# Designing a minibinder against phage regulatory protein CII

The target was phage regulatory protein CII (CP76), from Comamonadaceae.

Target sequence: MNEIDAAYNLVHDYKGGADSLGPRISKSATTLCHEVAEVGTAKLGLKTAVKISVISGDKRILEAFAVQMDCMVLPLPSALQLKGDSCMVRLSDVLRDSSELVRESMADLEDKALTDNERARLERICAQMISSVSAFMGAVNKCHLEGKRVEKDGAL

Starting binder sequence: DEDEKEIKRLLREAADFQEKAADYLEEAAKKGKDGKEAFEKAAEYVIKANILLIRALRILRRMKR

Backbone model:
């Protein structure tokens, strides 16, 4: 999926479509539809692509860029998603998921044939590893902040 | 062949880093409050292993058209 198709699908898959998304970026639904469909001379501006991505939370435009540049997209850590998590627990989770990826990759390659199903499973395990890395980075930031508070408050 | 050999090399090196990470994580757990340095080393080796895994996956993606 290229970036133009991704933008078109993003707008039309958004709940309420362009009628809902357009006003949130100060554009009429008609204007937004024309831009993502490239009607006439309409072009989707880079800033508009970023705005609709952020508002929708839909990463398919960003992923289309990344694939064409032979890159992958990784989420930034978020401390707000990691309630009460221990940095030690999250790091252990990363190690477990990463070890599963290594083990499955070695097993699949010993047969000297990699099926489409084996490739898909490896990609899912990789996505899970990346998710655990994101959770760990969020926990690192939270553990750092909690360390400062505990040292300062001392009462606990 | 060449790509498969490189993937296996990357996976073996990643496994070595994972073993070191596990050792440091165990040390950090035993030391409690004094385990910050061990924890940071464990995180370093986890990151090193994961970088190699991502490189291996990129090679896997290109091995079939």
């Amino acid at each position: 999926m290229n970036e133009i198709d991704a933008a078109y699908n993003l707008v039309h898959d958004y709940k309420g479509g362009a009628d809902s998304l357009g006003p949130r970026i100060s554009k009429s639904a008609t204007t937004l539809c024309h831009e993502v469909a490239e009607v006439g001379t309409a072009k989707l501006g880079l800033k508009t692509a970023v705005k609709i991505s952020v508002i929708s939370g839909d990463k398919r435009i960003l992923e289309a860029f990344a694939v064409q540049m032979d890159c992958m997209v990784l989420p930034l850590p978020s401390a707000l998603q990691l309630k009460g998590d221990s940095c030690m627990v999250r790091l252990s989770d990363v190690l477990r998921d990463s070890s599963e990826l290594v083990r499955e990759s070695m097993a699949d390659l010993e047969d000297k044939a990699l099926t489409d199903n084996e490739r898909a499973r490896l990609e899912r395990i990789c996505a899970q590893m990346i998710s655990s890395v994101s959770a760990f980075m969020g926990a690192v930031n939270k553990c750092h902040l909690e360390g400062k508070r505990v040292e300062k408050d001392g009462a606990l | 062949d060449e790509d498969e050999k490189e993937i296996k090399r990357l996976l073996r090196e990643a496994a070595d880093f994972q073993e070191k990470a596990a050792d440091y994580l165990e040390e950090a757990a035993k030391k409690g409050k004094d385990g910050k340095e061990a924890f940071e080393k464990a995180a370093e080796y986890v990151i090193k292993a994961n970088i190699l895994l991502i490189r291996a996956l990129r090679i896997l993606r290109r091995m079939k058209r």

Every structure and every effect on binding described here was computed rather than measured.

## Arg65Asn

The first design replaced the binder's last residue, a loop arginine, with asparagine. The starting binder had no reliable position on the target, so Arg65 had no contacts to assign. Predicted binding stayed about the same. The variant could not be placed either, and the starting sequence was kept.

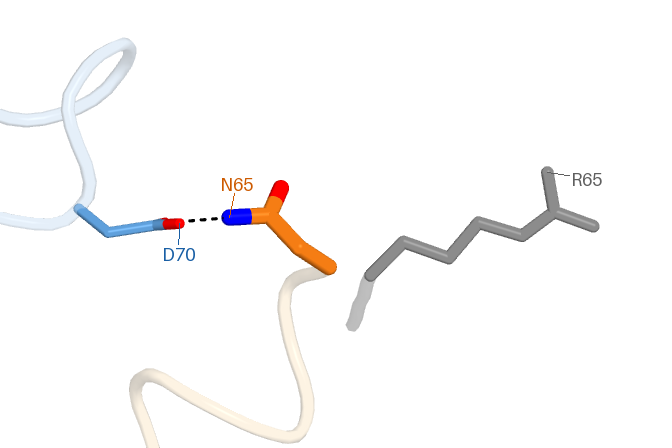
Arg65Asn near target Asp70, with the old binder laid onto the new pose, the old side chain in gray, the new one in orange and the target in blue. In every panel, a dashed line is a polar contact in that particular model; the text counts only contacts that most of the models share.

## Ile47Phe

Next, Ile47 in the binder's second helix, likewise without assignable contacts, became phenylalanine. The modelled interface improved, and this became the best design so far. The binder now took up a definite position, with Phe47 against target Val133 and Phe136. The larger aromatic ring probably filled this hydrophobic patch well enough to anchor the helix.

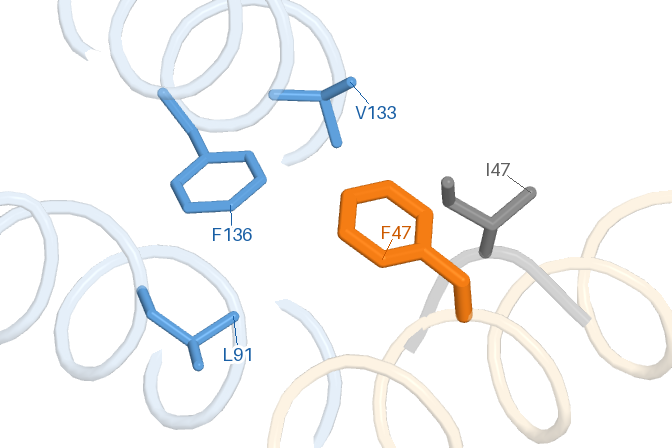
Ile47Phe with target Leu91, Val133 and Phe136.

## Leu11Thr

In that design, Leu11 on the binder's first helix rested against target Val102, Ser105 and Met106. Threonine in its place was predicted to weaken binding. The binder no longer docked reliably, perhaps because a short, polar side chain could not cover the largely nonpolar surface that leucine reached. Leu11 stayed.

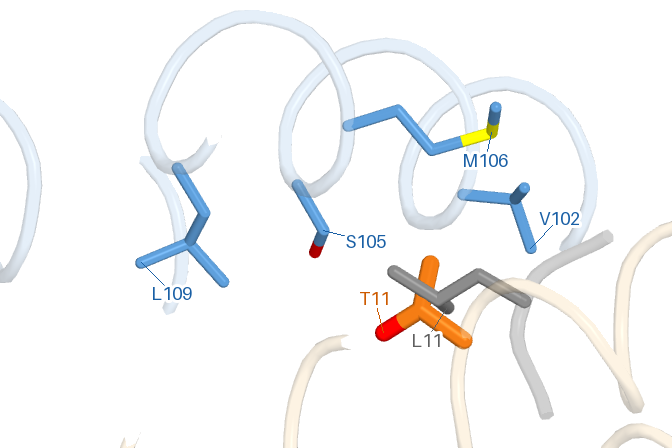
Leu11Thr with target Val102, Ser105, Met106 and Leu109.

## Lys8Arg + Ala21Leu

Two substitutions came together in the first helix, where Lys8 lay against target Leu109 and Ala21 against target Leu95. Predicted affinity decreased sharply, and neither was kept. No dependable binding position remained. Leucine may have crowded a space suited to alanine, or arginine may have fitted less well than lysine, but the two effects could not be separated.

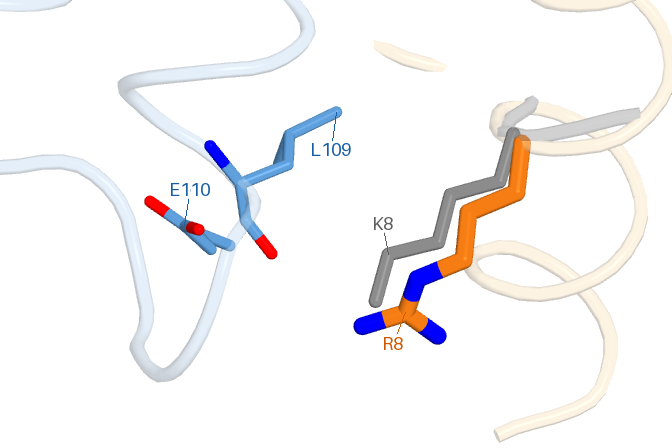
Lys8Arg laid onto the earlier design's pose, with target Leu109 and Glu110.

## Ala28Arg

Farther along the first helix, Ala28 touched target Met88. With arginine there, the modelled interface deteriorated severely, and the design was dropped. The binder lost its defined placement, plausibly because a long, charged side chain was a poor match for close contact with methionine.

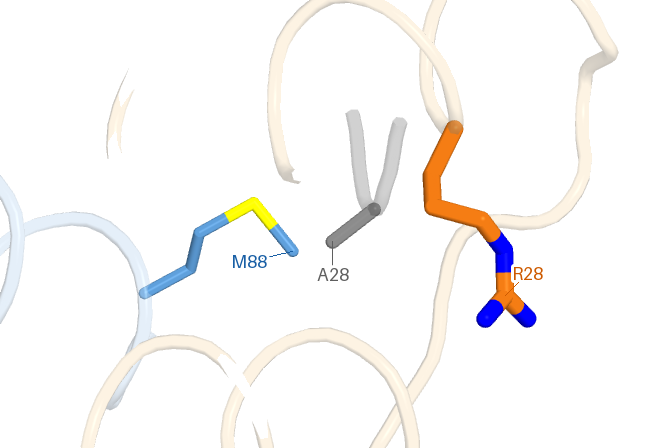
Ala28Arg laid onto the earlier design's pose, with target Met88.

## Ala28Phe

The same alanine, still facing target Met88, was then exchanged for phenylalanine. This was predicted to weaken binding greatly, so alanine remained. Again the complex was too uncertain to reveal contacts. Since a hydrophobic ring also fared badly, bulk seemed a likelier common problem than charge.

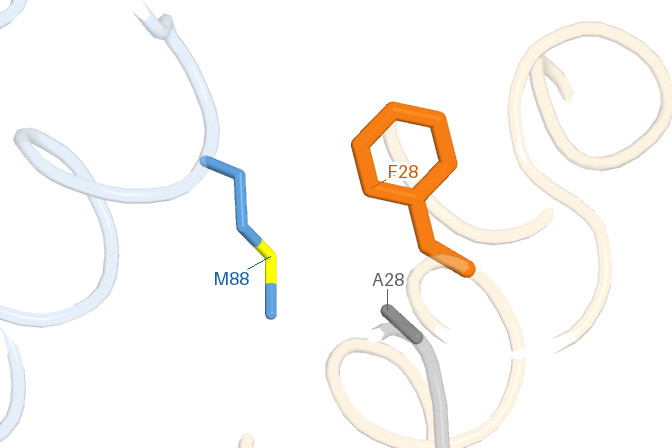
Ala28Phe with target Met88.

## Ala29Phe

Phenylalanine was next placed one residue along, at Ala29, which only grazed target Met88. Predicted affinity was essentially unchanged, and the substitution was not retained. The ring met target Met88 and Val89, but binder Ala28 lost Met88 and binder Phe47 lost target Val133. Position 29 apparently had room for a large side chain, although the gains and losses may have cancelled.

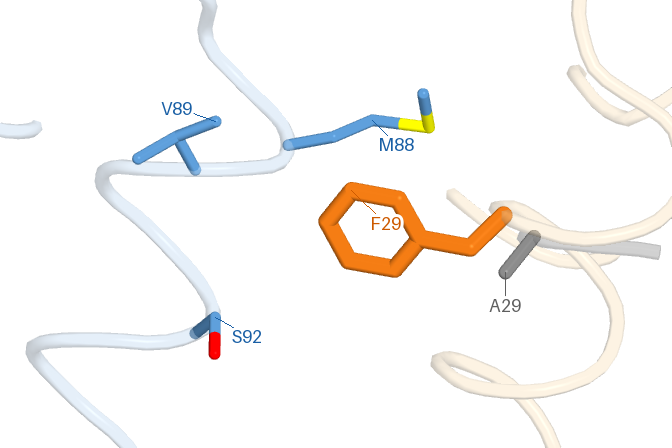
Ala29Phe with target Met88, Val89 and Ser92.

## Arg12Val

Arg12, on the first helix, made only glancing contact with target Met106. Changing it to valine decreased predicted affinity, and arginine was kept. The variant had no settled position, which so slight a contact did not readily explain. Valine's weaker tendency to form helices may have contributed.

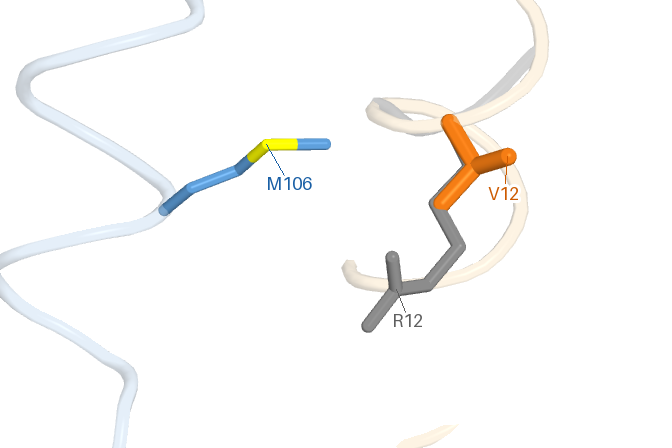
Arg12Val laid onto the earlier design's pose, with target Met106.

## Lys64Glu

In the binder's terminal loop, Lys64 just brushed target Arg119. Reversing its charge with glutamate made the modelled interface deteriorate markedly, so lysine stayed. The binder could no longer be placed with confidence. The old contact did not account for this, though repulsion from nearby target Asp116 was one possibility.

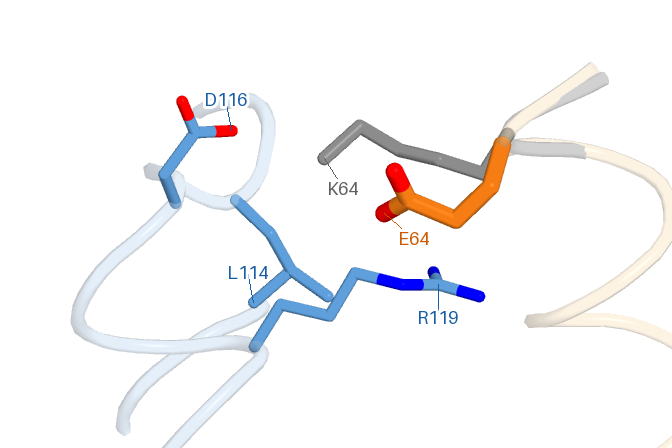
Lys64Glu laid onto the earlier design's pose, with target Leu114, Asp116 and Arg119.

## Ala28Ile

This design put isoleucine at binder position 28, where alanine contacted target Met88. Predicted affinity decreased, and the best design so far still carried only Ile47Phe. Reliable docking was lost once more. The penalty was milder than with arginine or phenylalanine, but all three results suggested a space that preferred a small residue.

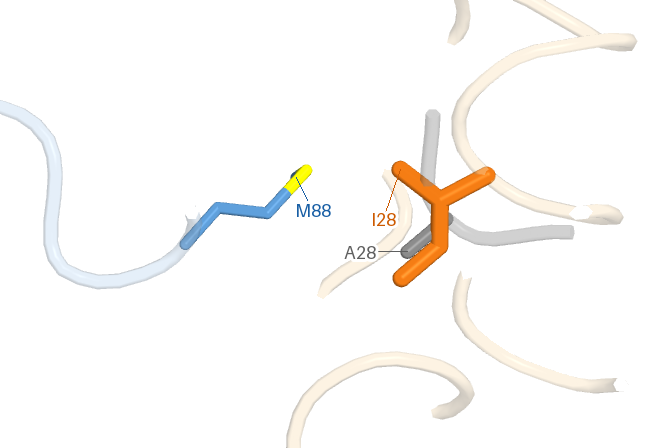
Ala28Ile laid onto the earlier design's pose, with target Met88.

## Leu60Ile

Near the end of the second helix, Leu60 leaned on target Leu114. Its isomer isoleucine was predicted to strengthen binding and was carried forward. Ile60 formed a hydrogen bond from its backbone to target Arg119, while the distant contact between binder Ala28 and target Met88 disappeared. The different branching may have shifted how the helix sat, bringing its backbone within reach of the arginine.

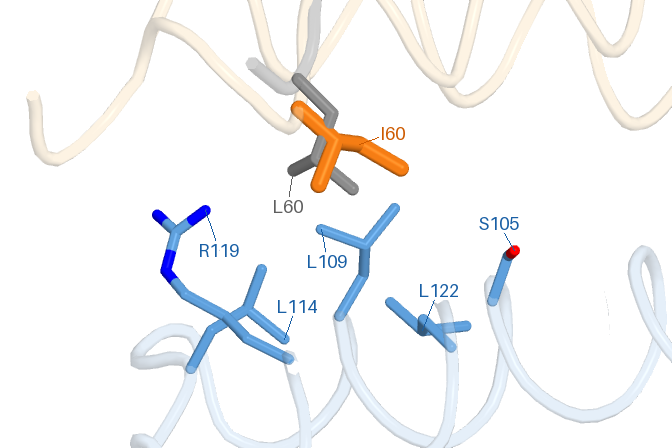
Leu60Ile with target Ser105, Leu109, Leu114, Arg119 and Leu122.

## Gln18Asn

Gln18, midway along the first helix, touched target Leu95 and Ser99 and hydrogen-bonded to Ser99 and the backbone of Ser98. When it was shortened to asparagine, the modelled interface improved, giving a new best design so far.

Asn18 kept the contact with Leu95 and hydrogen-bonded to Ser98. Binder Leu25 and Ala28 gained contacts with target Met88, and binder Asn50 with target Met129, while binder Val46 lost target Leu91. An amide shorter by one carbon probably let the helices settle closer while still finding a polar partner.

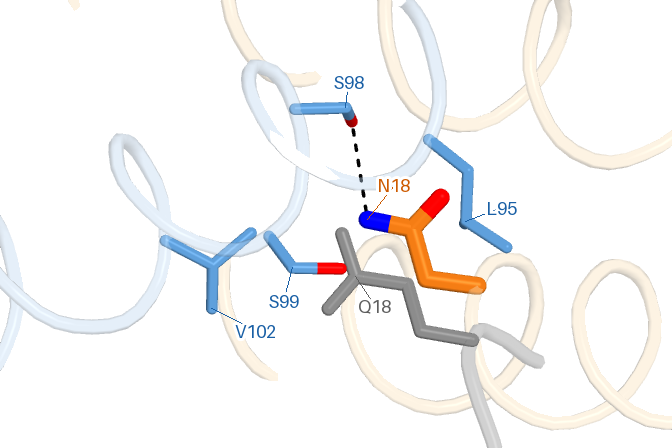
Gln18Asn with target Leu95, Ser98, Ser99 and Val102.

## Glu40Gln

Glu40 on the second helix had no consistent partner on the target. With the neutral glutamine in its place, predicted affinity increased, and the substitution was adopted. Gln40 lay against target Pro77 and Ser78 and hydrogen-bonded to the backbone of Ser78 and Leu80, although binder Arg58 lost its salt bridge to target Asp70. Unlike glutamate, glutamine could donate hydrogen bonds as well as accept them, which likely suited this stretch of backbone.

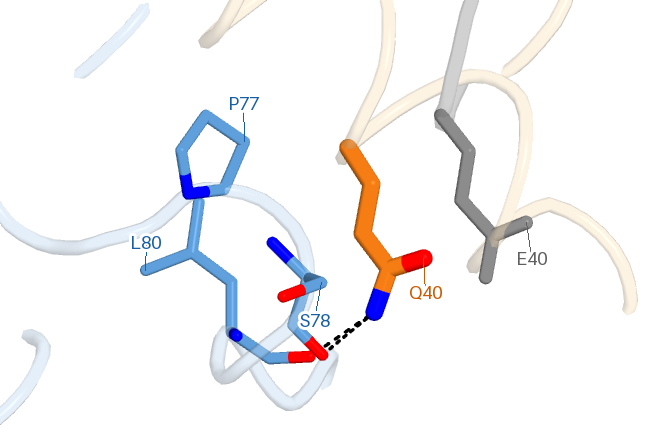
Glu40Gln with target Pro77, Ser78 and Leu80.

## Val46Met

Val46, also on the second helix, sat against target Val94 and Leu95. Methionine there was predicted to weaken binding substantially and was discarded. No trustworthy complex emerged. Both residues were hydrophobic, so the longer chain probably overfilled a site that valine already fitted.

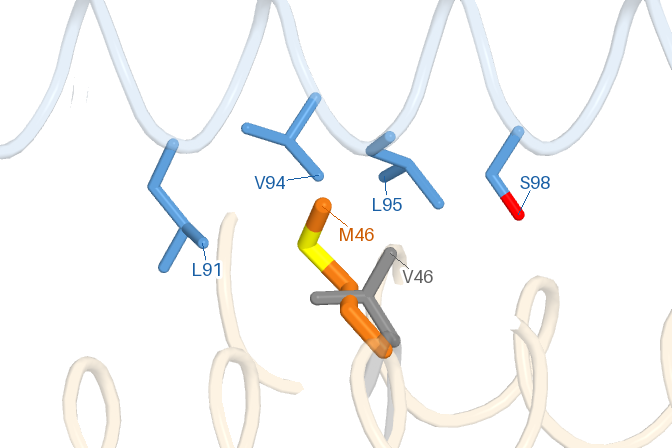
Val46Met laid onto the earlier design's pose, with target Leu91, Val94, Leu95 and Ser98.

## Ala29Lys + Glu44Lys

One lysine went into each helix, replacing Ala29, which scarcely reached target Met88, and Glu44, which touched target Pro77. The modelled interface improved, and both joined the best design so far.

Lys29 rested on Met88, whereas Lys44 had no lasting target contact. Binder Ala43, Phe47 and Leu57 gained contacts with target Phe136, Met137 and Glu123, respectively. The nonpolar stem of Lys29 may have helped, as may the charge reversal at position 44, but neither substitution was tested alone.

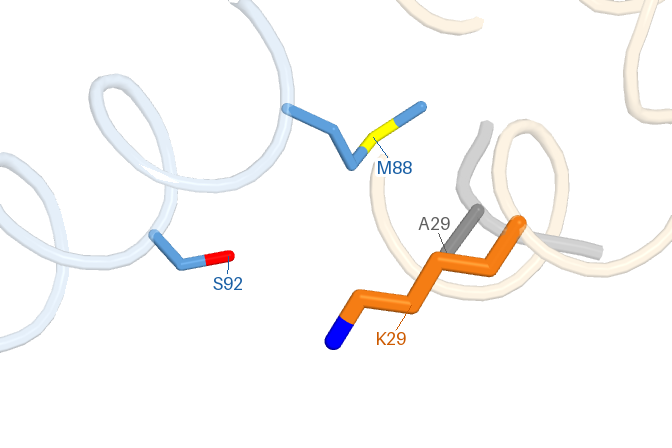
Ala29Lys with target Met88 and Ser92.

## Arg65Asn

Asparagine was tried again at the binder's terminus, where Arg65 now formed a salt bridge with target Asp116. Predicted affinity held roughly steady, and arginine was retained. Asn65 hydrogen-bonded to target Arg119 instead, apparently trading one polar contact for another of similar value.

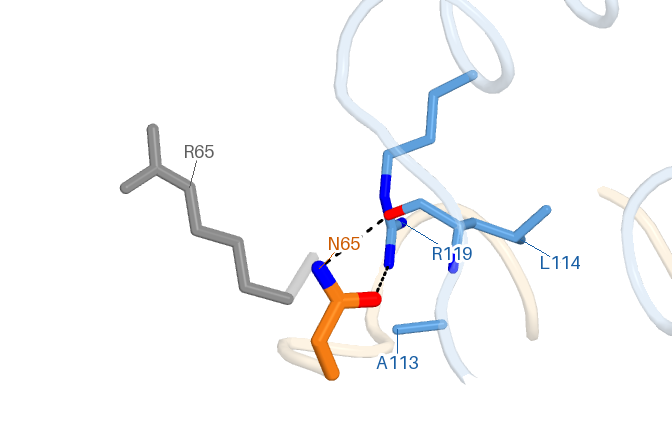
Arg65Asn with target Ala113, Leu114 and Arg119, the old binder laid onto the new pose.

## Gln18Asn + Ala29Lys + Glu40Gln + Glu44Lys + Ile47Phe + Leu60Ile

The best design overall carried these six substitutions. It had a confidently modelled interface and was predicted to bind far better than the start.

Final binder sequence: DEDEKEIKRLLREAADFNEKAADYLEEAKKKGKDGKEAFQKAAKYVFKANILLIRALRIIRRMKR

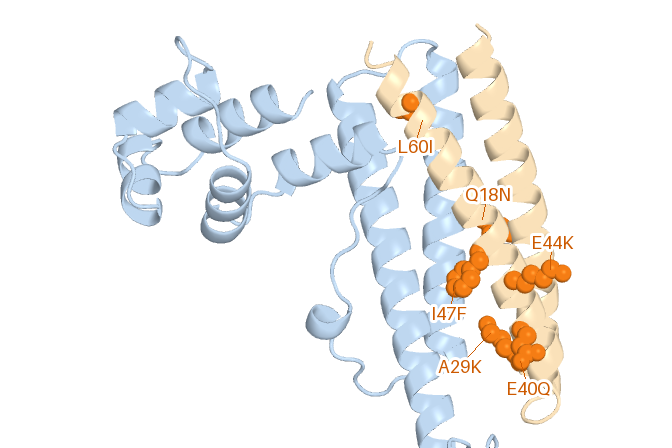
The whole final complex, with the target in pale blue, the binder in pale orange and the side chains that differ from the start as orange spheres.

Against this target, the predictions favored two helices presenting closely fitted, mostly nonpolar faces. On the first, Leu11 covered target Ser105 and Met106, while Leu25, Ala28 and Lys29 gathered around target Met88. On the second, Phe39 and Ala43 met target Leu91 and Phe136, compact Val46 met Val94 and Leu95, and aromatic Phe47 met Val133, Phe136 and Met137. Binder Leu53 and Leu57 extended this face toward position 60, where isoleucine was preferred beside target Leu114 and Arg119.

Among polar residues, the predictions favored a short amide at binder position 18, which joined Asn50 in hydrogen bonding to target Ser98. They also preferred a neutral amide at position 40, although its new contacts were not evident in the final complex. Binder Arg61 and Arg65 formed salt bridges with target Glu123 and Asp116, though position 65 also accepted asparagine.

The predictions argued against enlarging Ala28, lengthening Val46, making Leu11 small and polar, placing valine at 12 or glutamate at 64, and combining Lys8Arg + Ala21Leu. Added hydrophobic bulk was favored only where the target appeared to have room to use it, as at position 47.